Client: Which surface of the target does this nanobody cover?

Consultant: The target is a cysteine hydrolase from Paracoccaceae, and the covered surface is mostly loops with some helix, mixing acidic, polar and hydrophobic side chains. Every structure and binding effect here is computed rather than measured.

Client: The target sequence is: MQVLSHRTLHLVIDMQRLFAEDHGWQVPSIAAILPNVRRLCAAHPEAAIYSRFLTPPVPEAAKGQWRSLYRAYPQVTGLERGILDLVPELQALAAHGRILDKTTYSVFPALKLPPGTDTVIFSGAETDACVLASLLGAVDKGLRVILARDAVTSSDMAAHEATLDMIARRLPCQVELAATDDILRAWA

The starting nanobody is: QVQLVESGGGLVQPGGSLRLSCAASGFTFSKYSMTWVRQAPGKGPEWIATIISSGRTKYDDSTKGRFTISRDNAKNTLYLQMTSLKPEDTALYYCAKIGGRGGSLEQMFRRYRGPGTQVTVSS

Predicted complex (target, then binder):
Amino acid sequence: MQVLSHRTLHLVIDMQRLFAEDHGWQVPSIAAILPNVRRLCAAHPEAAIYSRFLTPPVPEAAKGQWRSLYRAYPQVTGLERGILDLVPELQALAAHGRILDKTTYSVFPALKLPPGTDTVIFSGAETDACVLASLLGAVDKGLRVILARDAVTSSDMAAHEATLDMIARRLPCQVELAATDDILRAWA
Amino acid sequence: QVQLVESGGGLVQPGGSLRLSCAASGFTFSKYSMTWVRQAPGKGPEWIATIISSGRTKYDDSTKGRFTISRDNAKNTLYLQMTSLKPEDTALYYCAKIGGRGGSLEQMFRRYRGPGTQVTVSS
Repeated sequence: MQVLSHRTLHLVIDMQRLFAEDHGWQVPSIAAILPNVRRLCAAHPEAAIYSRFLTPPVPEAAKGQWRSLYRAYPQVTGLERGILDLVPELQALAAHGRILDKTTYSVFPALKLPPGTDTVIFSGAETDACVLASLLGAVDKGLRVILARDAVTSSDMAAHEATLDMIARRLPCQVELAATDDILRAWA
Repeated sequence: QVQLVESGGGLVQPGGSLRLSCAASGFTFSKYSMTWVRQAPGKGPEWIATIISSGRTKYDDSTKGRFTISRDNAKNTLYLQMTSLKPEDTALYYCAKIGGRGGSLEQMFRRYRGPGTQVTVSS
């Protein structure tokens, strides 16, 4: 793959205790991708932006169909604040980067890109939800988009694979699917 | 494949008690949140209670204090202890495995549920 510019950001999507531990929305395979996510974060710690998905205090605080979602999953509302924190394995690295809180799947309602940003790398969870929504937002901004295929995961591995296949078929000119090792070689 | 089989339903008088069981197989039971959902004739599915793999519980307000969700990870079994039963508790009761984020209650209910066990509360 082509060498990454100095204007590259790494968007680390929702690597939170909420999903890594069982609080009613567990993504058990987060443990499997965590080594690769850490390697990407460690390569350029100041280039990493860590999103946190924030759930509401009660379902009724959400709007529209978000309220319907939280009524189906009331166990993820009213959580202790520490449950929404990043997984411990990323906290030291995150001190060198930026934390971004969101209540949406996509980061882009909340994210203001630094001027001149031309490239984004995605890692984290879930491939078919927050990662996908954010990836499409980056595509719409005309960025070079890199998806670390061995550093993203989902609670539904069939949906994860279907999402990767859809991206590969629809967006081959705009999105690069790459292994962490290939990304790190290009990001010296 | 996920398999879930509910049992323990039956006919009971108002004020009575029942204990429902849900035998689980085809996944690592101890790692997943489990839930009880019921469906009365002509109604949509109604969430009752959820138990996290750590044992933390959440209850719908209408059954809070009367129903208790529990699990036995060694037996791969989920339980619902029901007390002070009312005629409005009459329904088909289902257990379900919770995956990750997303989906409606109806979608989750259709994908990861058993055949149900009937509870009828009548004098």

Numbering runs sequentially along each chain, with no antibody scheme. If G100V goes into the binder, is the complex more or less stable?

Consultant: Less stable, by prediction. The binder's Gly100, in CDR3, hydrogen-bonds through its backbone to target Ser155. With valine, no reliable pose emerges, so I can only infer that a branched side chain crowds the loop or restricts its backbone. The start remains the incumbent, our best design so far.

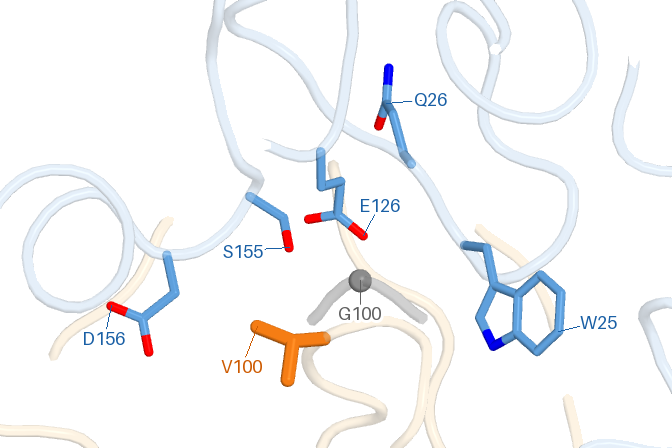
G100V near target Gln26 and Ser155, with the old residue gray, the new one orange and the target blue. Dashes in these pictures mark polar contacts in a single prediction; the discussion ignores those that don't recur across predictions.

Client: Could R56N weaken the interaction?

Consultant: Yes, it is predicted to. Arg56 in CDR2 hydrogen-bonds to the backbone of target His23. Asparagine may be too short to reach, though this design's placement is too uncertain to tell. Arg56 stays.

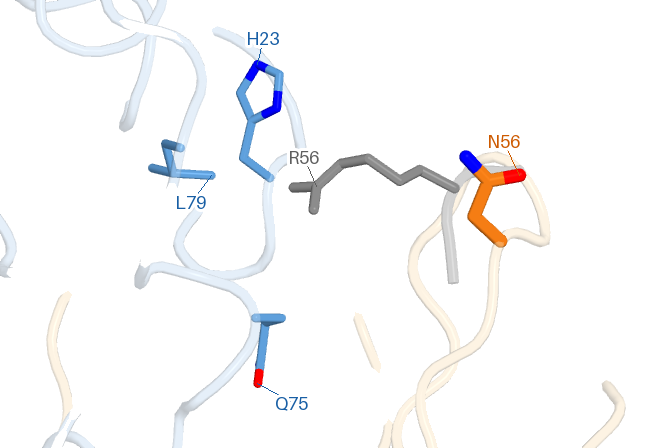
R56N beside target His23, Gln75 and Leu79.

Client: Following G102R, how does the binder compare with the incumbent?

Consultant: It is predicted to bind better. Gly102 in CDR3 offers only a backbone hydrogen bond to target Tyr73. Arginine keeps that, forms salt bridges with Glu126 and Asp128, hydrogen-bonds to Ser154 and Ser155, and rests against Asp156. A long, positive side chain seems well matched to this acidic patch. Meanwhile, binder Arg101 loses its salt bridge to Glu126, and binder Lys58 trades packing against Gln75 for hydrogen bonds to Pro74 and Thr77. G102R carries forward.

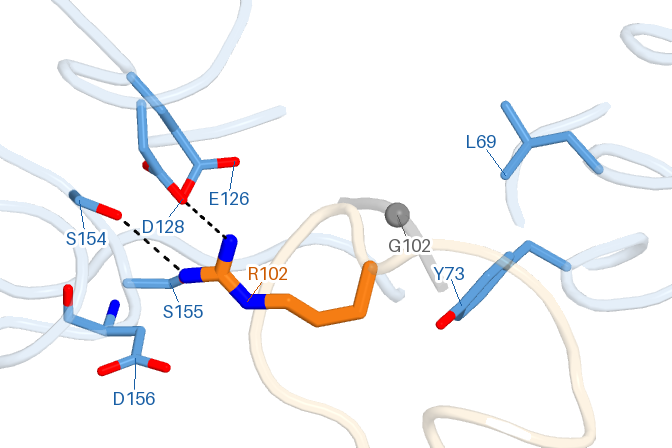
G102R among target Tyr73, Glu126, Asp128 and Ser155.

Client: What would you expect from R101M?

Consultant: Expect stronger binding, probably. In the incumbent, Arg101 only leans against target Trp25. Methionine nestles among the target's Phe19, Trp25, Phe53 and Tyr105, and its backbone hydrogen-bonds to Glu126. These aromatic surroundings plausibly prefer a flexible, nonpolar side chain to an unpaired charge. Met101 is kept.

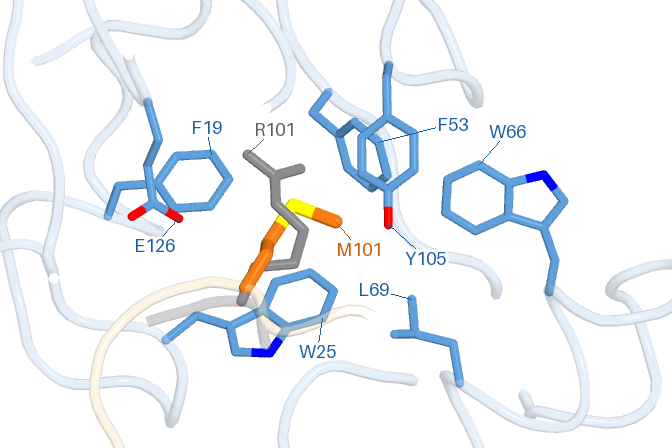
R101M with target Phe19, Trp25, Phe53 and Tyr105.

Client: If F109I goes in, is the complex more or less stable?

Consultant: Far more stable, as modelled. Neither residue at this CDR3 position makes lasting contact with the target. Elsewhere, binder Lys58 recovers hydrogen bonds to Pro74 and Thr77 that lapse with R101M, while binder Gly99 loses its bond to Ser155 and Arg111 its salt bridge to Asp156. These shifts don't explain so large a gain; perhaps isoleucine helps the loop settle. This design becomes the incumbent.

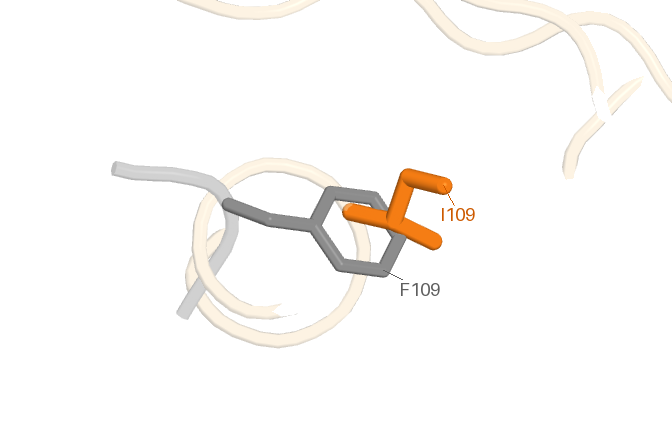
F109I, with no target residue near enough to draw.

Client: Could R102N weaken the interaction?

Consultant: Yes, the predicted loss is large. Asparagine only grazes target Tyr73, Asp128 and Ser155, giving up arginine's salt bridges and hydrogen bonds. It apparently lacks both the reach and the charge for this patch. Arg102 stays.

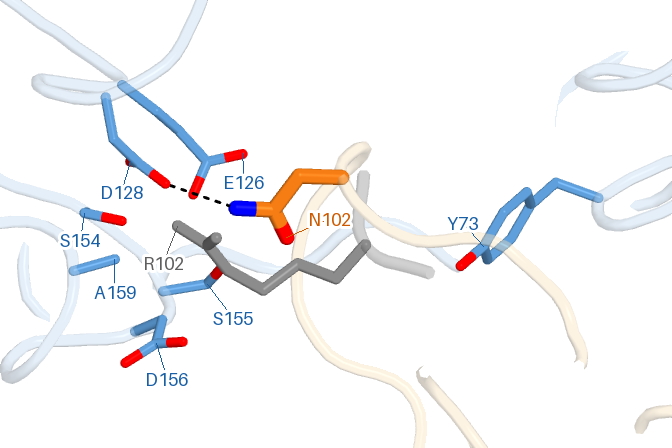
R102N facing target Glu126, Asp128 and Ser155.

Client: How does a design with S33K compare with the incumbent?

Consultant: Its computed binding is far worse. Ser33 in CDR1 hydrogen-bonds to target Asp22 through both backbone and side chain. Lysine might seem a natural partner for aspartate, but it yields no dependable pose. Probably the spacing suits only a small residue. We keep serine.

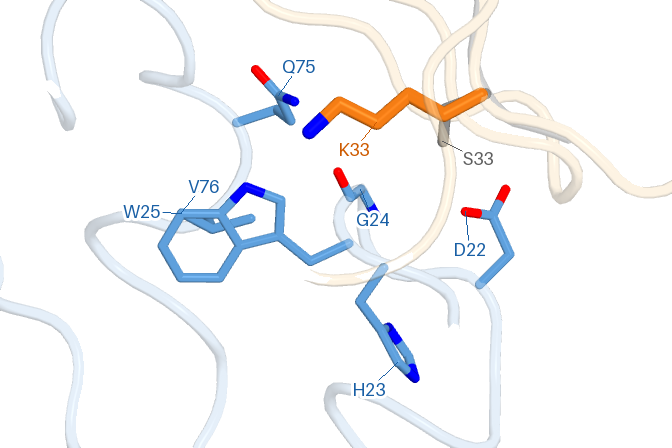
S33K laid onto the earlier design's pose, near target Asp22, His23 and Trp25.

Client: What should I expect with Y32V?

Consultant: Expect weaker binding, likely. Tyr32 in CDR1 lies against target Pro28, a common pairing of rings. The smaller valine merely brushes Asp22, and binder Ser53 loses its packing against that aspartate. Reduced surface contact may be the cost. The incumbent stands.

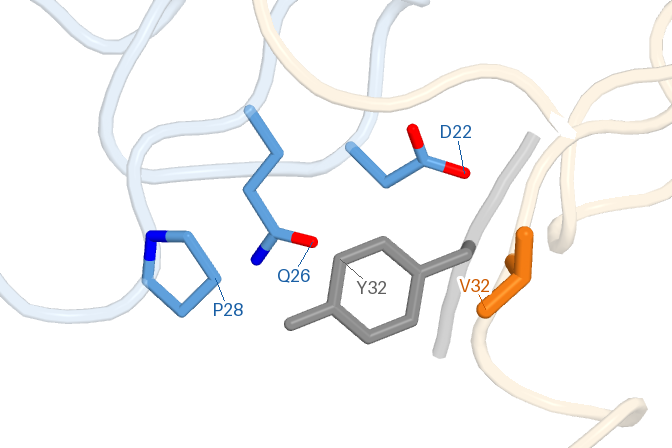
Y32V near target Asp22, Gln26 and Pro28.

Client: Would R102F make the complex more or less stable?

Consultant: Much less stable, the predictions say. Phenylalanine makes only glancing contact with target Leu69, Tyr73 and Ser155. Its ring cannot form salt bridges with Glu126 and Asp128, which suggests that bulk is no substitute for arginine's chemistry. The mutation is dropped.

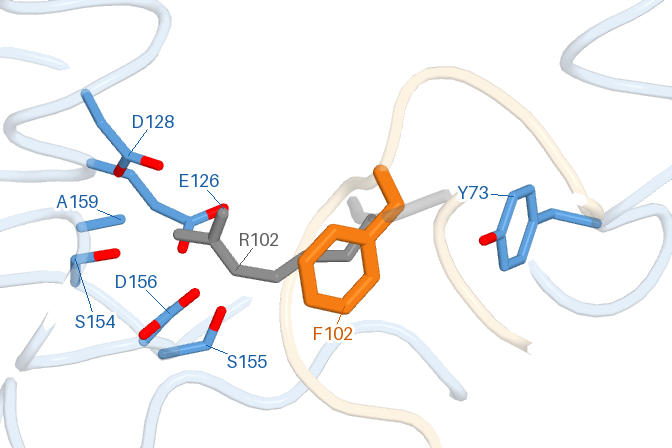
R102F facing target Tyr73, Glu126 and Asp128.

Client: Might L105R weaken the interaction?

Consultant: Yes, it is expected to, by a wide margin. The binder's Leu105 in CDR3 sits against target Ala72, whereas arginine finds no consistent partner. Binder Arg111 regains its salt bridge to Asp156, but Lys58 loses its hydrogen bonds to target Pro74 and Thr77. Swapping a hydrophobic contact for a charge is a plausible cause. Leucine remains.

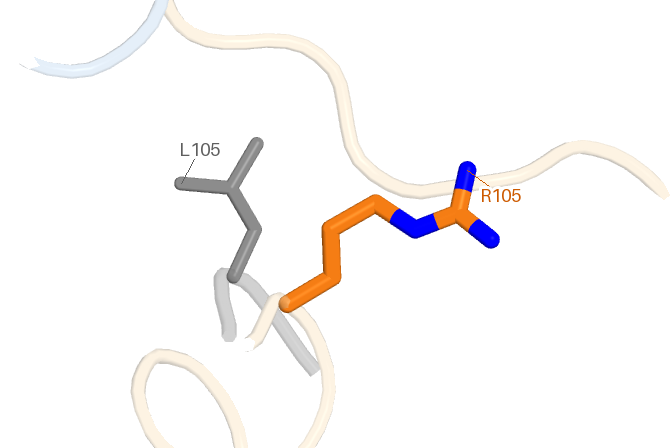
L105R, with the old binder laid onto the new pose and no target residue close enough to draw.

Client: Following R102G, how does the binder compare?

Consultant: It binds worse than the incumbent, as modelled. Glycine skims target Trp25, Leu69 and Tyr73, and arginine's polar network disappears. The drop is smaller than with asparagine or phenylalanine, perhaps because glycine leaves no ill-fitting side chain to accommodate. Arg102 is retained.

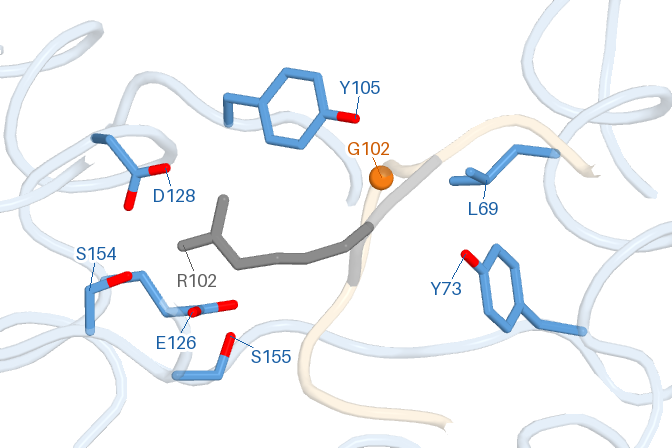
R102G with target Leu69, Tyr73, Glu126 and Asp128.

Client: What would you expect if G99D were applied?

Consultant: Expect stronger binding. Gly99 in CDR3 shares a backbone hydrogen bond with target Gln26. Aspartate gives that up and scarcely meets Ser155, and binder Gly100 also lets go of Gln26. However, binder Met101 shifts from target Phe53 and Tyr105 to Tyr70 and Tyr73, and binder Lys58 adds packing against Gln75. The benefit may therefore be indirect, through a reshaped loop. This is the new incumbent.

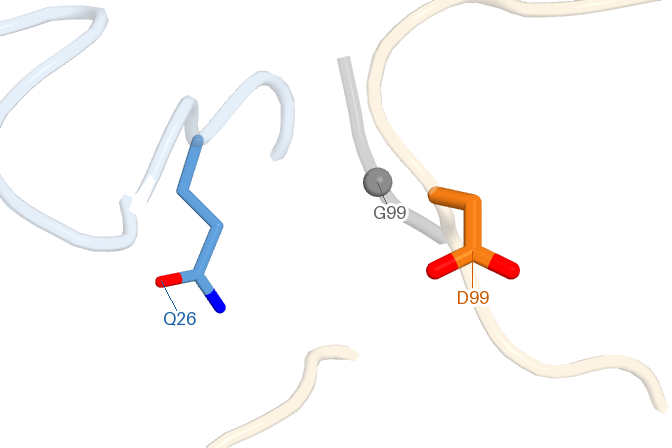
G99D beside target Gln26.

Client: With S53R, is the complex more or less stable?

Consultant: Less stable, in the computation. Ser53 in CDR2 holds target Asp22 with backbone and side-chain hydrogen bonds. Arginine keeps the backbone bond and the packing, but its side chain bonds to Gln26 instead. Binder Ser33 loses its bonds to Asp22, and binder Lys31 its bond to Gln26, so the larger residue seems to disturb its neighbors. Serine stays.

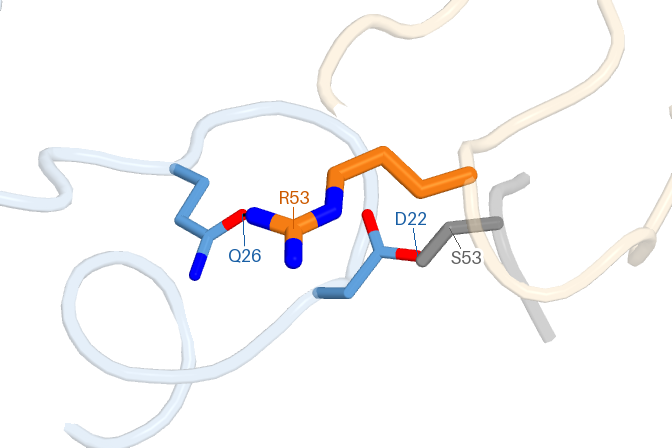
S53R beside target Asp22 and Gln26.

Client: Could R102G weaken the interaction now that Asp99 is present?

Consultant: Yes, weaker binding is again predicted. Glycine keeps the backbone bond to target Tyr73 but forfeits the contacts with Glu126, Asp128, Ser154, Ser155 and Asp156. Gains elsewhere, including binder Tyr32 against Pro28, apparently don't compensate. The incumbent holds.

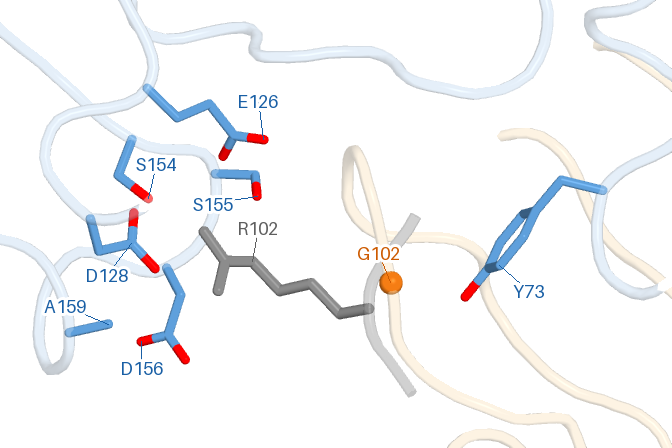
R102G near target Tyr73, Glu126, Asp128 and Asp156.

Client: After I52R, how does the binder compare with the incumbent?

Consultant: Predicted binding is far worse. Ile52 in CDR2 fits against target Asp22, His23 and Gln75. Arginine engages only His23, through packing and a hydrogen bond, and binder Met101 loses contact with Leu69 and Tyr70. A compact hydrophobic residue probably fills the space between these target loops better. Isoleucine is kept.

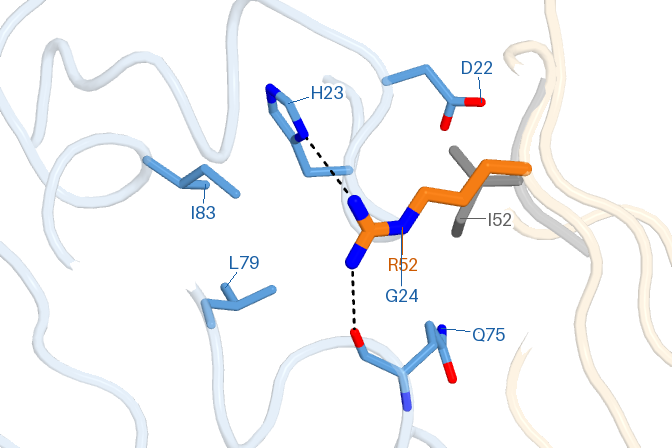
I52R among target Asp22, His23 and Gln75.

Client: Which design is best overall?

Consultant: G99D/R101M/G102R/F109I, predicted to bind far better than the start, with a confidently modelled interface. Its sequence is: QVQLVESGGGLVQPGGSLRLSCAASGFTFSKYSMTWVRQAPGKGPEWIATIISSGRTKYDDSTKGRFTISRDNAKNTLYLQMTSLKPEDTALYYCAKIDGMRGSLEQMIRRYRGPGTQVTVSS

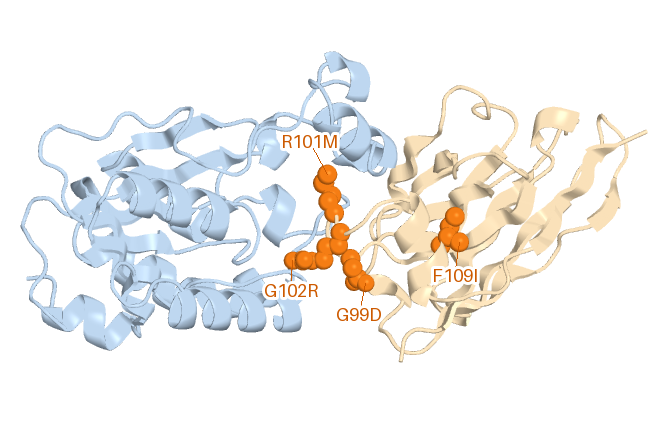
The whole final complex, with the target pale blue, the binder pale orange and side chains that differ from the start as orange spheres.

Client: So what does this target want from a binder?

Consultant: In CDR3, the predictions favor arginine at 102 reaching target Glu126 and Asp128, methionine at 101 among the target's aromatic rings, and leucine at 105 against Ala72. They also favor Gly100, Asp99 and Ile109, possibly for loop shape. In the other binder loops, they prefer small hydrogen-bonding serines at 33 and 53 for target Asp22, a compact hydrophobic residue at 52, and keeping Tyr32 and Arg56.

They disfavor removing the long, charged side chain at 102, and equally warn against introducing one at 33, 52, 53 or 105. Although this surface carries several acids, added positive charge seems to help only where it has both room and a partner within reach.